# Mutating a nanobody against an Actinomycetes HIT domain protein

Target, a HIT domain-containing protein from an Actinomycetes bacterium: MLAREGEHVAKGDGFVAIRDINPQADVHLLVLPERHVDTFRDVSAFTPDESSRMLAFIADTARQAGLEDYRVIVNAGAGAGQTVFHLHWHILGWTGGDAPGMVGV

Starting nanobody (VHH): QVQLVESGGGLVQVGGSLRLSCVVSGSISSLGLIGWYRQAPGKRREMVADIFINGAANYAGSVKGRFTISRDNAKKTSYLQMNNVKPEDTGVYYCRLIFGRKYWGQGTQVTVSS

Both chains are numbered sequentially, without an antibody numbering scheme. All structures here are models, and the effects on binding are computed estimates that no experiment has checked.

The site on the target combines helical residues (G6, E7, R63 to A65), strand residues (V9, A10, R19, D26, V27, L29) and loops (H8, G66 to E68, T95, G96). In the starting model, the nanobody's CDR2 covers target V9, L29, Q64 and A65 and forms a salt bridge with R19. CDR3 lies along target G66 and T95, while L33 in CDR1 touches target A65.

Each mutant is built on the best design so far, the incumbent, and compared with it. Mutations always refer to the nanobody.

## 1. F52W/I53Q

F52W/I53Q is predicted to diminish binding sharply. In CDR2, F52 nestles among target V9, L29, Q64 and A65, while I53 rests against Q64 and hydrogen-bonds to it through the main chain. The mutant has no reliable binding pose. Tryptophan may be too bulky for that mostly nonpolar patch, or glutamine may support the loop less well than isoleucine; the pair cannot separate these explanations. The starting design stays.

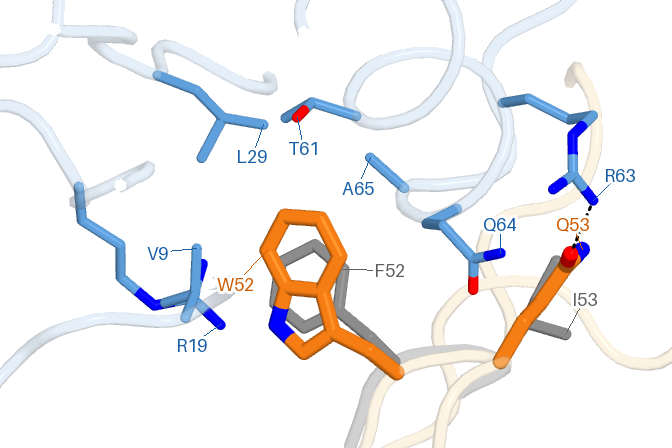
F52W/I53Q near target V9, L29, Q64 and A65, with old side chains in gray, new ones in orange and target residues in blue. Dashes in these pictures mark polar contacts in a single prediction; a bond that most other predictions lack is treated as absent in the text.

## 2. R101K

R101K is predicted to be neutral. Arginine and lysine both only graze target T95 from this CDR3 position. Exchanging one long, positive side chain for another probably matters little at the fringe of the interface. R101 is retained.

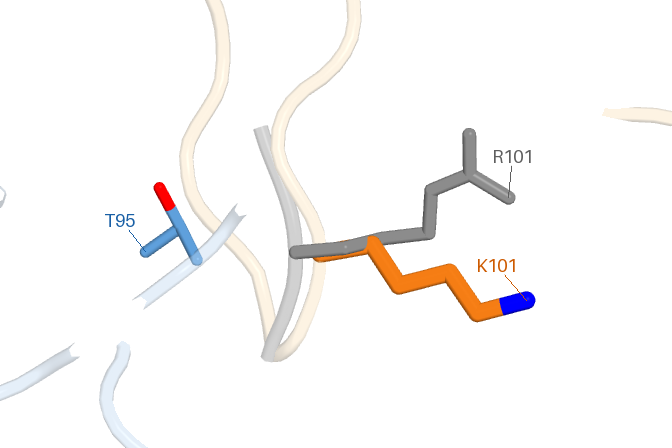
R101K beside target T95.

## 3. I53L/N54D

The I53L/N54D pair is computed to be unfavorable. Both original CDR2 residues lean on target Q64 and hydrogen-bond to it through their backbones, whereas the mutant cannot be placed with confidence. The substitutions look conservative, but leucine moves the side-chain branch point, and aspartate replaces an amide that can donate hydrogen bonds with a negative charge. Either could unsettle the turn, and neither is kept.

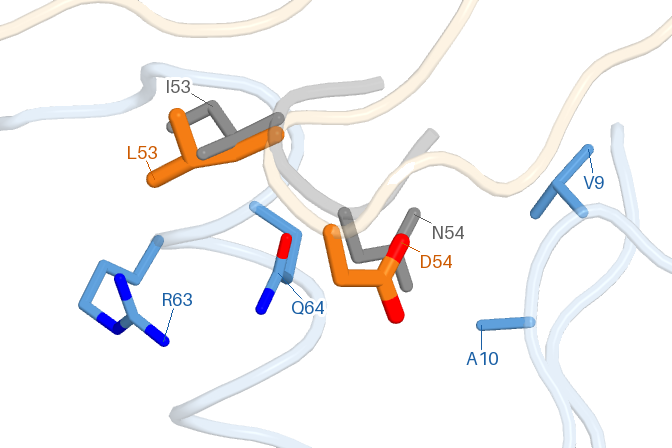
I53L/N54D with target V9, A10, R63 and Q64.

## 4. D50E/I98Q

D50E/I98Q is predicted to be severely damaging. D50 in CDR2 forms the salt bridge to target R19, and I98 in CDR3 sits against target G66 and T95. No dependable pose emerges for the mutant. Glutamate preserves the charge but extends its reach, while glutamine puts a polar group where a hydrocarbon fitted. One or both may be responsible, and the incumbent stands.

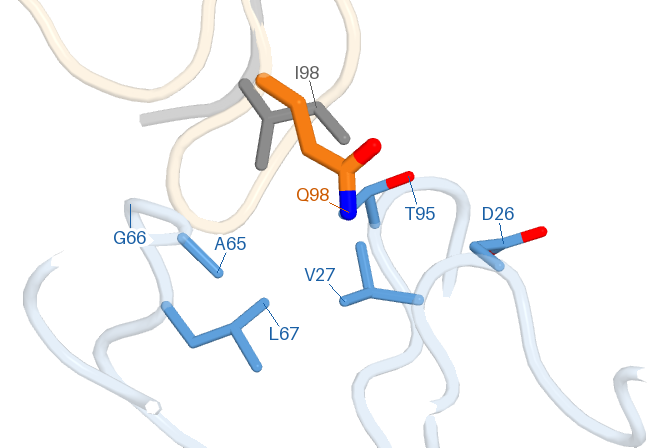
I98Q near target V27, G66 and T95, with the mutant overlaid on the earlier design's pose.

## 5. I53F/N54Y

A large loss of binding is predicted for I53F/N54Y. Two aromatic rings replace the CDR2 residues that hold target Q64, and the modeled complex becomes uncertain. Crowding is plausible, but mutant 3 also loses ground without added bulk, so this turn may depend on the particular shape and chemistry of its original residues. I53 and N54 remain.

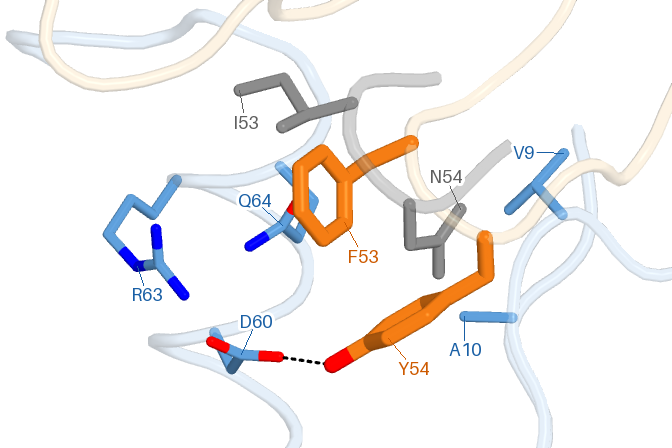
I53F/N54Y near target V9, D60, R63 and Q64.

## 6. K102R

K102R is predicted to boost binding. K102 in CDR3 lies against target T95 and shares a backbone-to-backbone hydrogen bond with it. Arginine preserves both interactions and adds a salt bridge to target D26. The charge is unchanged, so the gain probably comes from geometry: the guanidinium group reaches farther and is well shaped to pair with a carboxylate. This mutant becomes the incumbent.

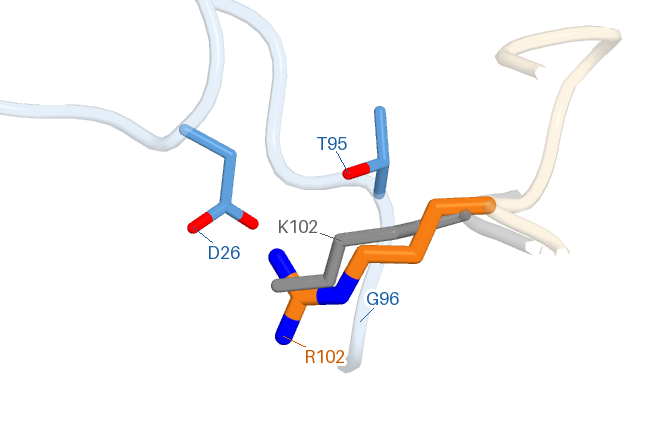
K102R with target D26, T95 and G96.

## 7. A56P

A56P is predicted to be tolerated, with no net gain. Alanine at this CDR2 position touches target V9. Proline extends that contact to E7 and H8 and makes a backbone hydrogen bond to target R19.

The rest of the interface shifts too. The D50 backbone hydrogen-bonds to target R19, and F52 and I98 pick up target V27. Meanwhile, L33 loses target A65, F52 loses target Q64, and I53 gives up its bond to the Q64 backbone. Gains and losses appear to cancel, and A56 stays.

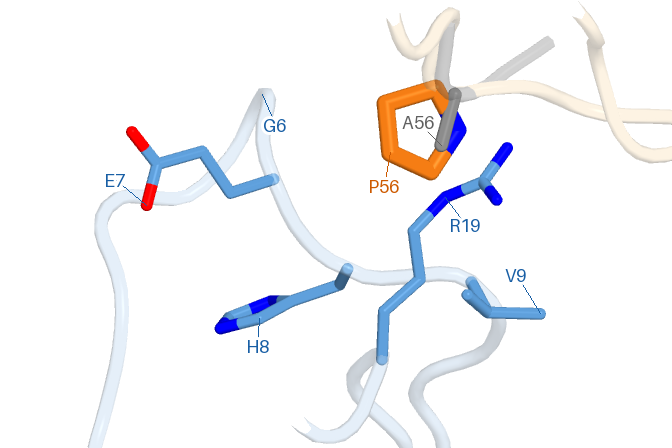
A56P near target E7, H8, V9 and R19, with the old binder overlaid on the new pose.

## 8. N58S/R101P

N58S/R101P is computed to be strongly unfavorable. N58 in CDR2 only brushes target R19, and R101 in CDR3 hardly reaches target T95, yet the mutant lacks a credible pose. Such faint contacts do not explain the loss. Proline might distort CDR3 between G100 and R102, which both hydrogen-bond to the target backbone, but serine could also contribute. Both mutations are dropped.

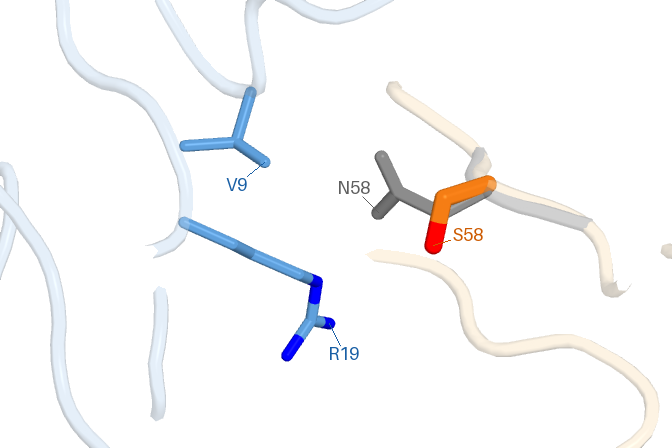
N58S near target V9 and R19, with the mutant overlaid on the earlier design's pose.

## 9. F99M/R102Y

The CDR3 pair F99M/R102Y is predicted to be highly deleterious. F99 merely skims target G66 and E68, whereas R102 engages both D26 and T95. The mutant's placement is unreliable. Tyrosine cannot form the salt bridge, making it a natural suspect, although the effect of methionine is not isolated. The K102R design remains the incumbent.

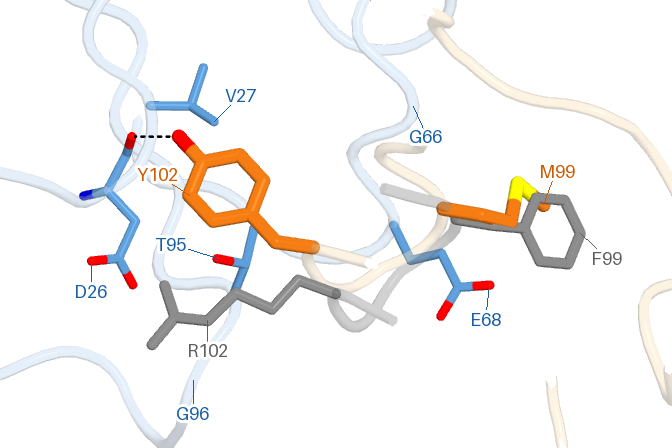
F99M/R102Y with target D26, G66, E68 and T95.

## 10. F52Y/F99N

F52Y/F99N is predicted to be beneficial. In the incumbent, F52 contacts target V9, R19, L29, Q64 and A65; tyrosine keeps all of these except R19. N99, like the phenylalanine it replaces, stays at the margin near target G66 and E68.

The contacts do not account for the improvement. Tyrosine preserves the ring that suits this nonpolar patch, and asparagine removes a hydrophobic group that was little used by the target, but neither can be credited alone. Both are carried forward.

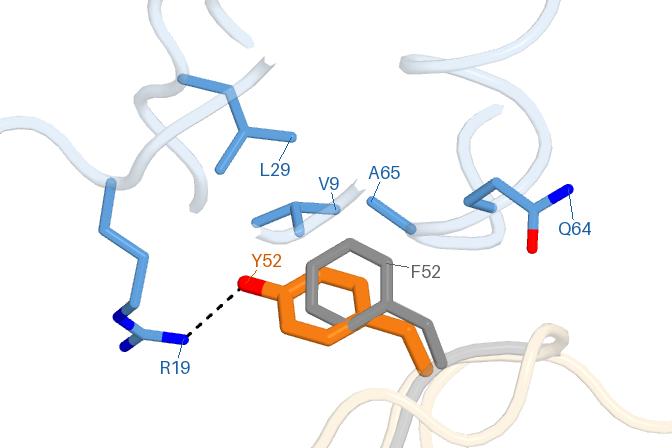
F52Y among target V9, R19, L29, Q64 and A65.

## 11. D50S

D50S is predicted to diminish binding greatly. Although D50 pairs with target R19 in the starting model, it has no stable target contact in the current incumbent. Even so, serine leaves the complex without a trustworthy pose. The aspartate may offer an intermittent salt bridge or help organize CDR2. Since mutant 4 keeps the charge and also fares poorly, albeit with a second mutation, side-chain length could matter too. D50 stays.

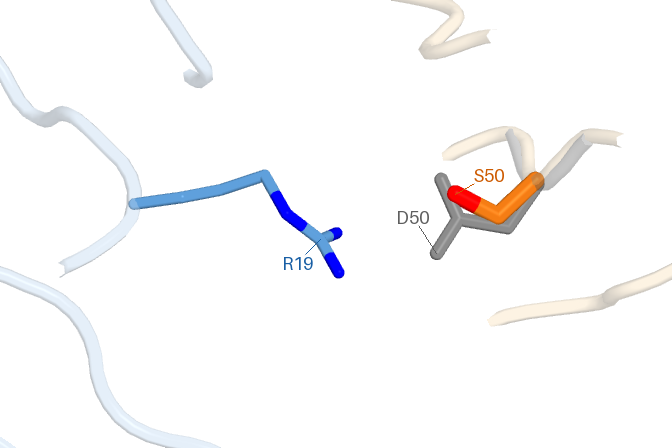
D50S near target R19, with the mutant overlaid on the earlier design's pose.

## 12. N54A

On its own, N54A is predicted to be very damaging. In the incumbent, the N54 side chain hydrogen-bonds to the backbone of target V9, while the residue also contacts and hydrogen-bonds to target Q64. Alanine lacks the amide, and no well-defined pose is found. N54 probably ties these two parts of the target to the CDR2 turn, which would also fit the paired mutants carrying aspartate or tyrosine here. It is retained.

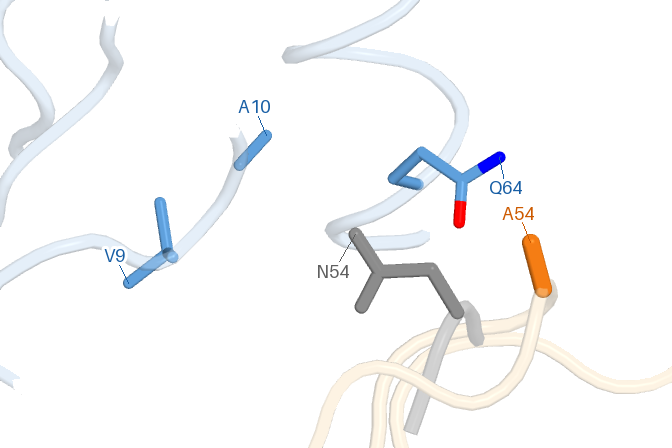
N54A with target V9, A10 and Q64.

## 13. N58F

N58F is predicted to boost binding substantially. In the current incumbent, N58 rests against target R19 alone. Phenylalanine spreads across E7, V9 and R19, although Y52 loses its contact with target Q64. A broad ring can cover valine and the aliphatic stems of charged residues, and it may also interact favorably with arginine's positive charge. That extra coverage probably outweighs the lost contact. This is the new incumbent.

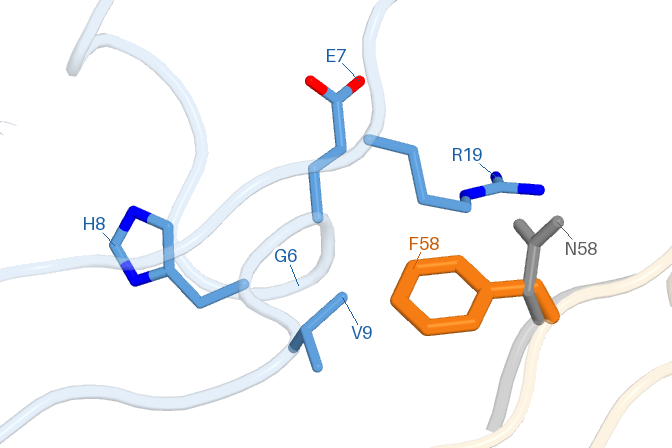
N58F against target E7, V9 and R19.

## 14. I98K

I98K is computed to be markedly unfavorable. Isoleucine fits closely against target G66 and T95, while lysine makes only glancing contacts with D26, V27, A65, L67 and T95. L33 gains a backbone hydrogen bond to target A65, but G100 loses its own to target G66. Position 98 seems to need a compact nonpolar side chain to seat CDR3, consistent with the glutamine in mutant 4. I98 is kept.

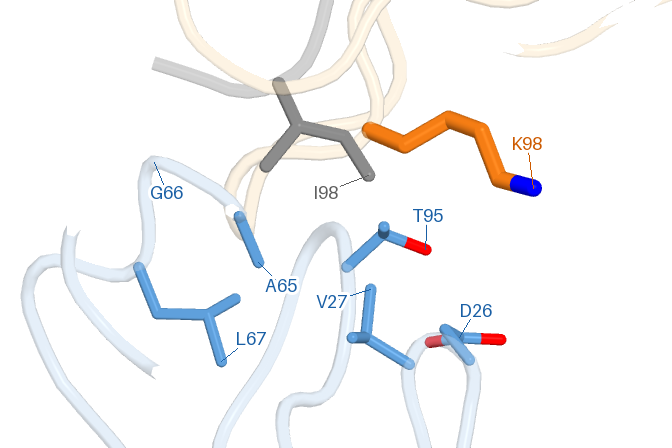
I98K among target D26, V27, G66 and T95.

## 15. F58Y

F58Y is predicted to be neutral. Tyrosine keeps the contact with target R19 but gives up E7 and V9. Elsewhere, D50 regains its salt bridge to target R19, and Y52 hydrogen-bonds to R19 and recovers target Q64 while losing L29. Polar interactions apparently compensate for the lost coverage, so the two rings score alike by different routes. F58 remains.

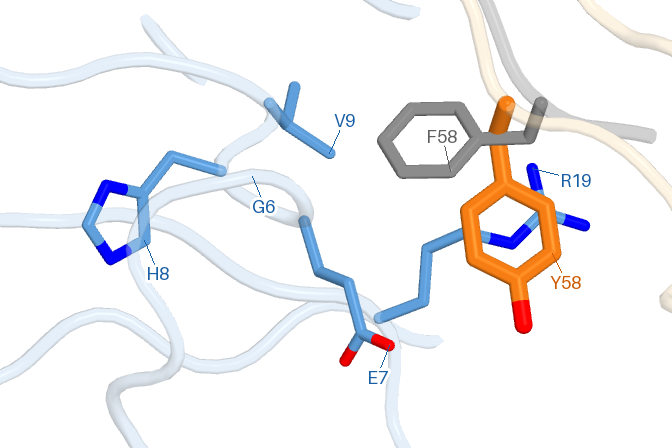
F58Y near target E7, V9 and R19.

## 16. F58V/G100L

F58V/G100L is predicted to be strongly deleterious. Valine touches target R19 but no longer reaches E7 or V9. L100 meets target E68 but lacks glycine's backbone hydrogen bond to G66, and I98 loses its hold on target G66 and T95.

New contacts appear without making up the deficit: M47 and D50 engage target R19, and R96 hydrogen-bonds to the backbone of target D26. Losing the ring and adding bulk to CDR3 could both hurt, in unknown proportions. The incumbent is unchanged.

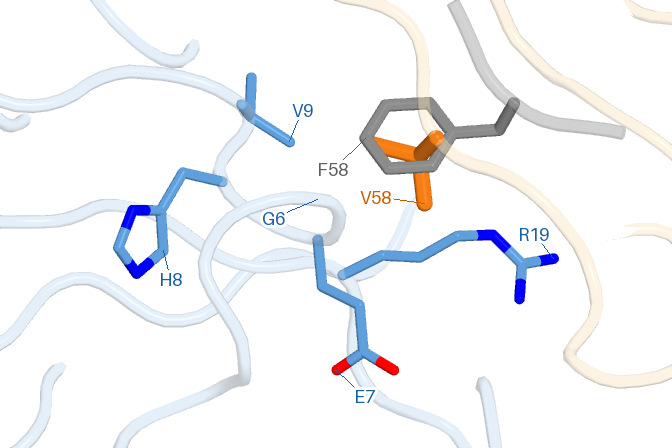
F58V near target E7, V9 and R19.

## The final design

The best design is mutant 13, which carries F52Y/N58F/F99N/K102R. It is predicted to bind much better than the starting nanobody, and its interface is modeled with confidence.

Final sequence: QVQLVESGGGLVQVGGSLRLSCVVSGSISSLGLIGWYRQAPGKRREMVADIYINGAAFYAGSVKGRFTISRDNAKKTSYLQMNNVKPEDTGVYYCRLINGRRYWGQGTQVTVSS

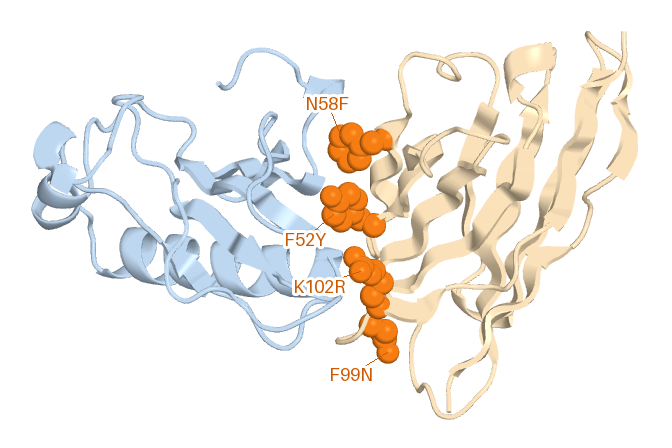
The final complex, with the target in pale blue, the nanobody in pale orange and side chains that differ from the start as orange spheres.

## What this target wants from a binder

In CDR2, the predictions favor a phenylalanine-sized ring at position 52 over target V9, L29 and A65; the best design uses tyrosine, introduced together with N99. They favor another aromatic at 58 beside target R19, with phenylalanine and tyrosine about equal. I53 and N54 hold target Q64, with the asparagine also bonding to the V9 backbone. D50 is worth keeping even when its salt bridge is not evident.

In CDR3, the models favor a compact hydrophobe at 98 against target G66 and T95, glycine at 100 for the backbone bond to G66, and arginine at 102 to reach target D26. There is some latitude for proline at 56 and lysine at 101.

The clearest predicted penalties come from removing the amide at 54 or the carboxylate at 50, and from putting a positive charge at 98. Paired mutants also caution, less conclusively, against extra bulk at 52 to 54 or 100, proline at 101, and losing the ring at 58 or the charge at 102.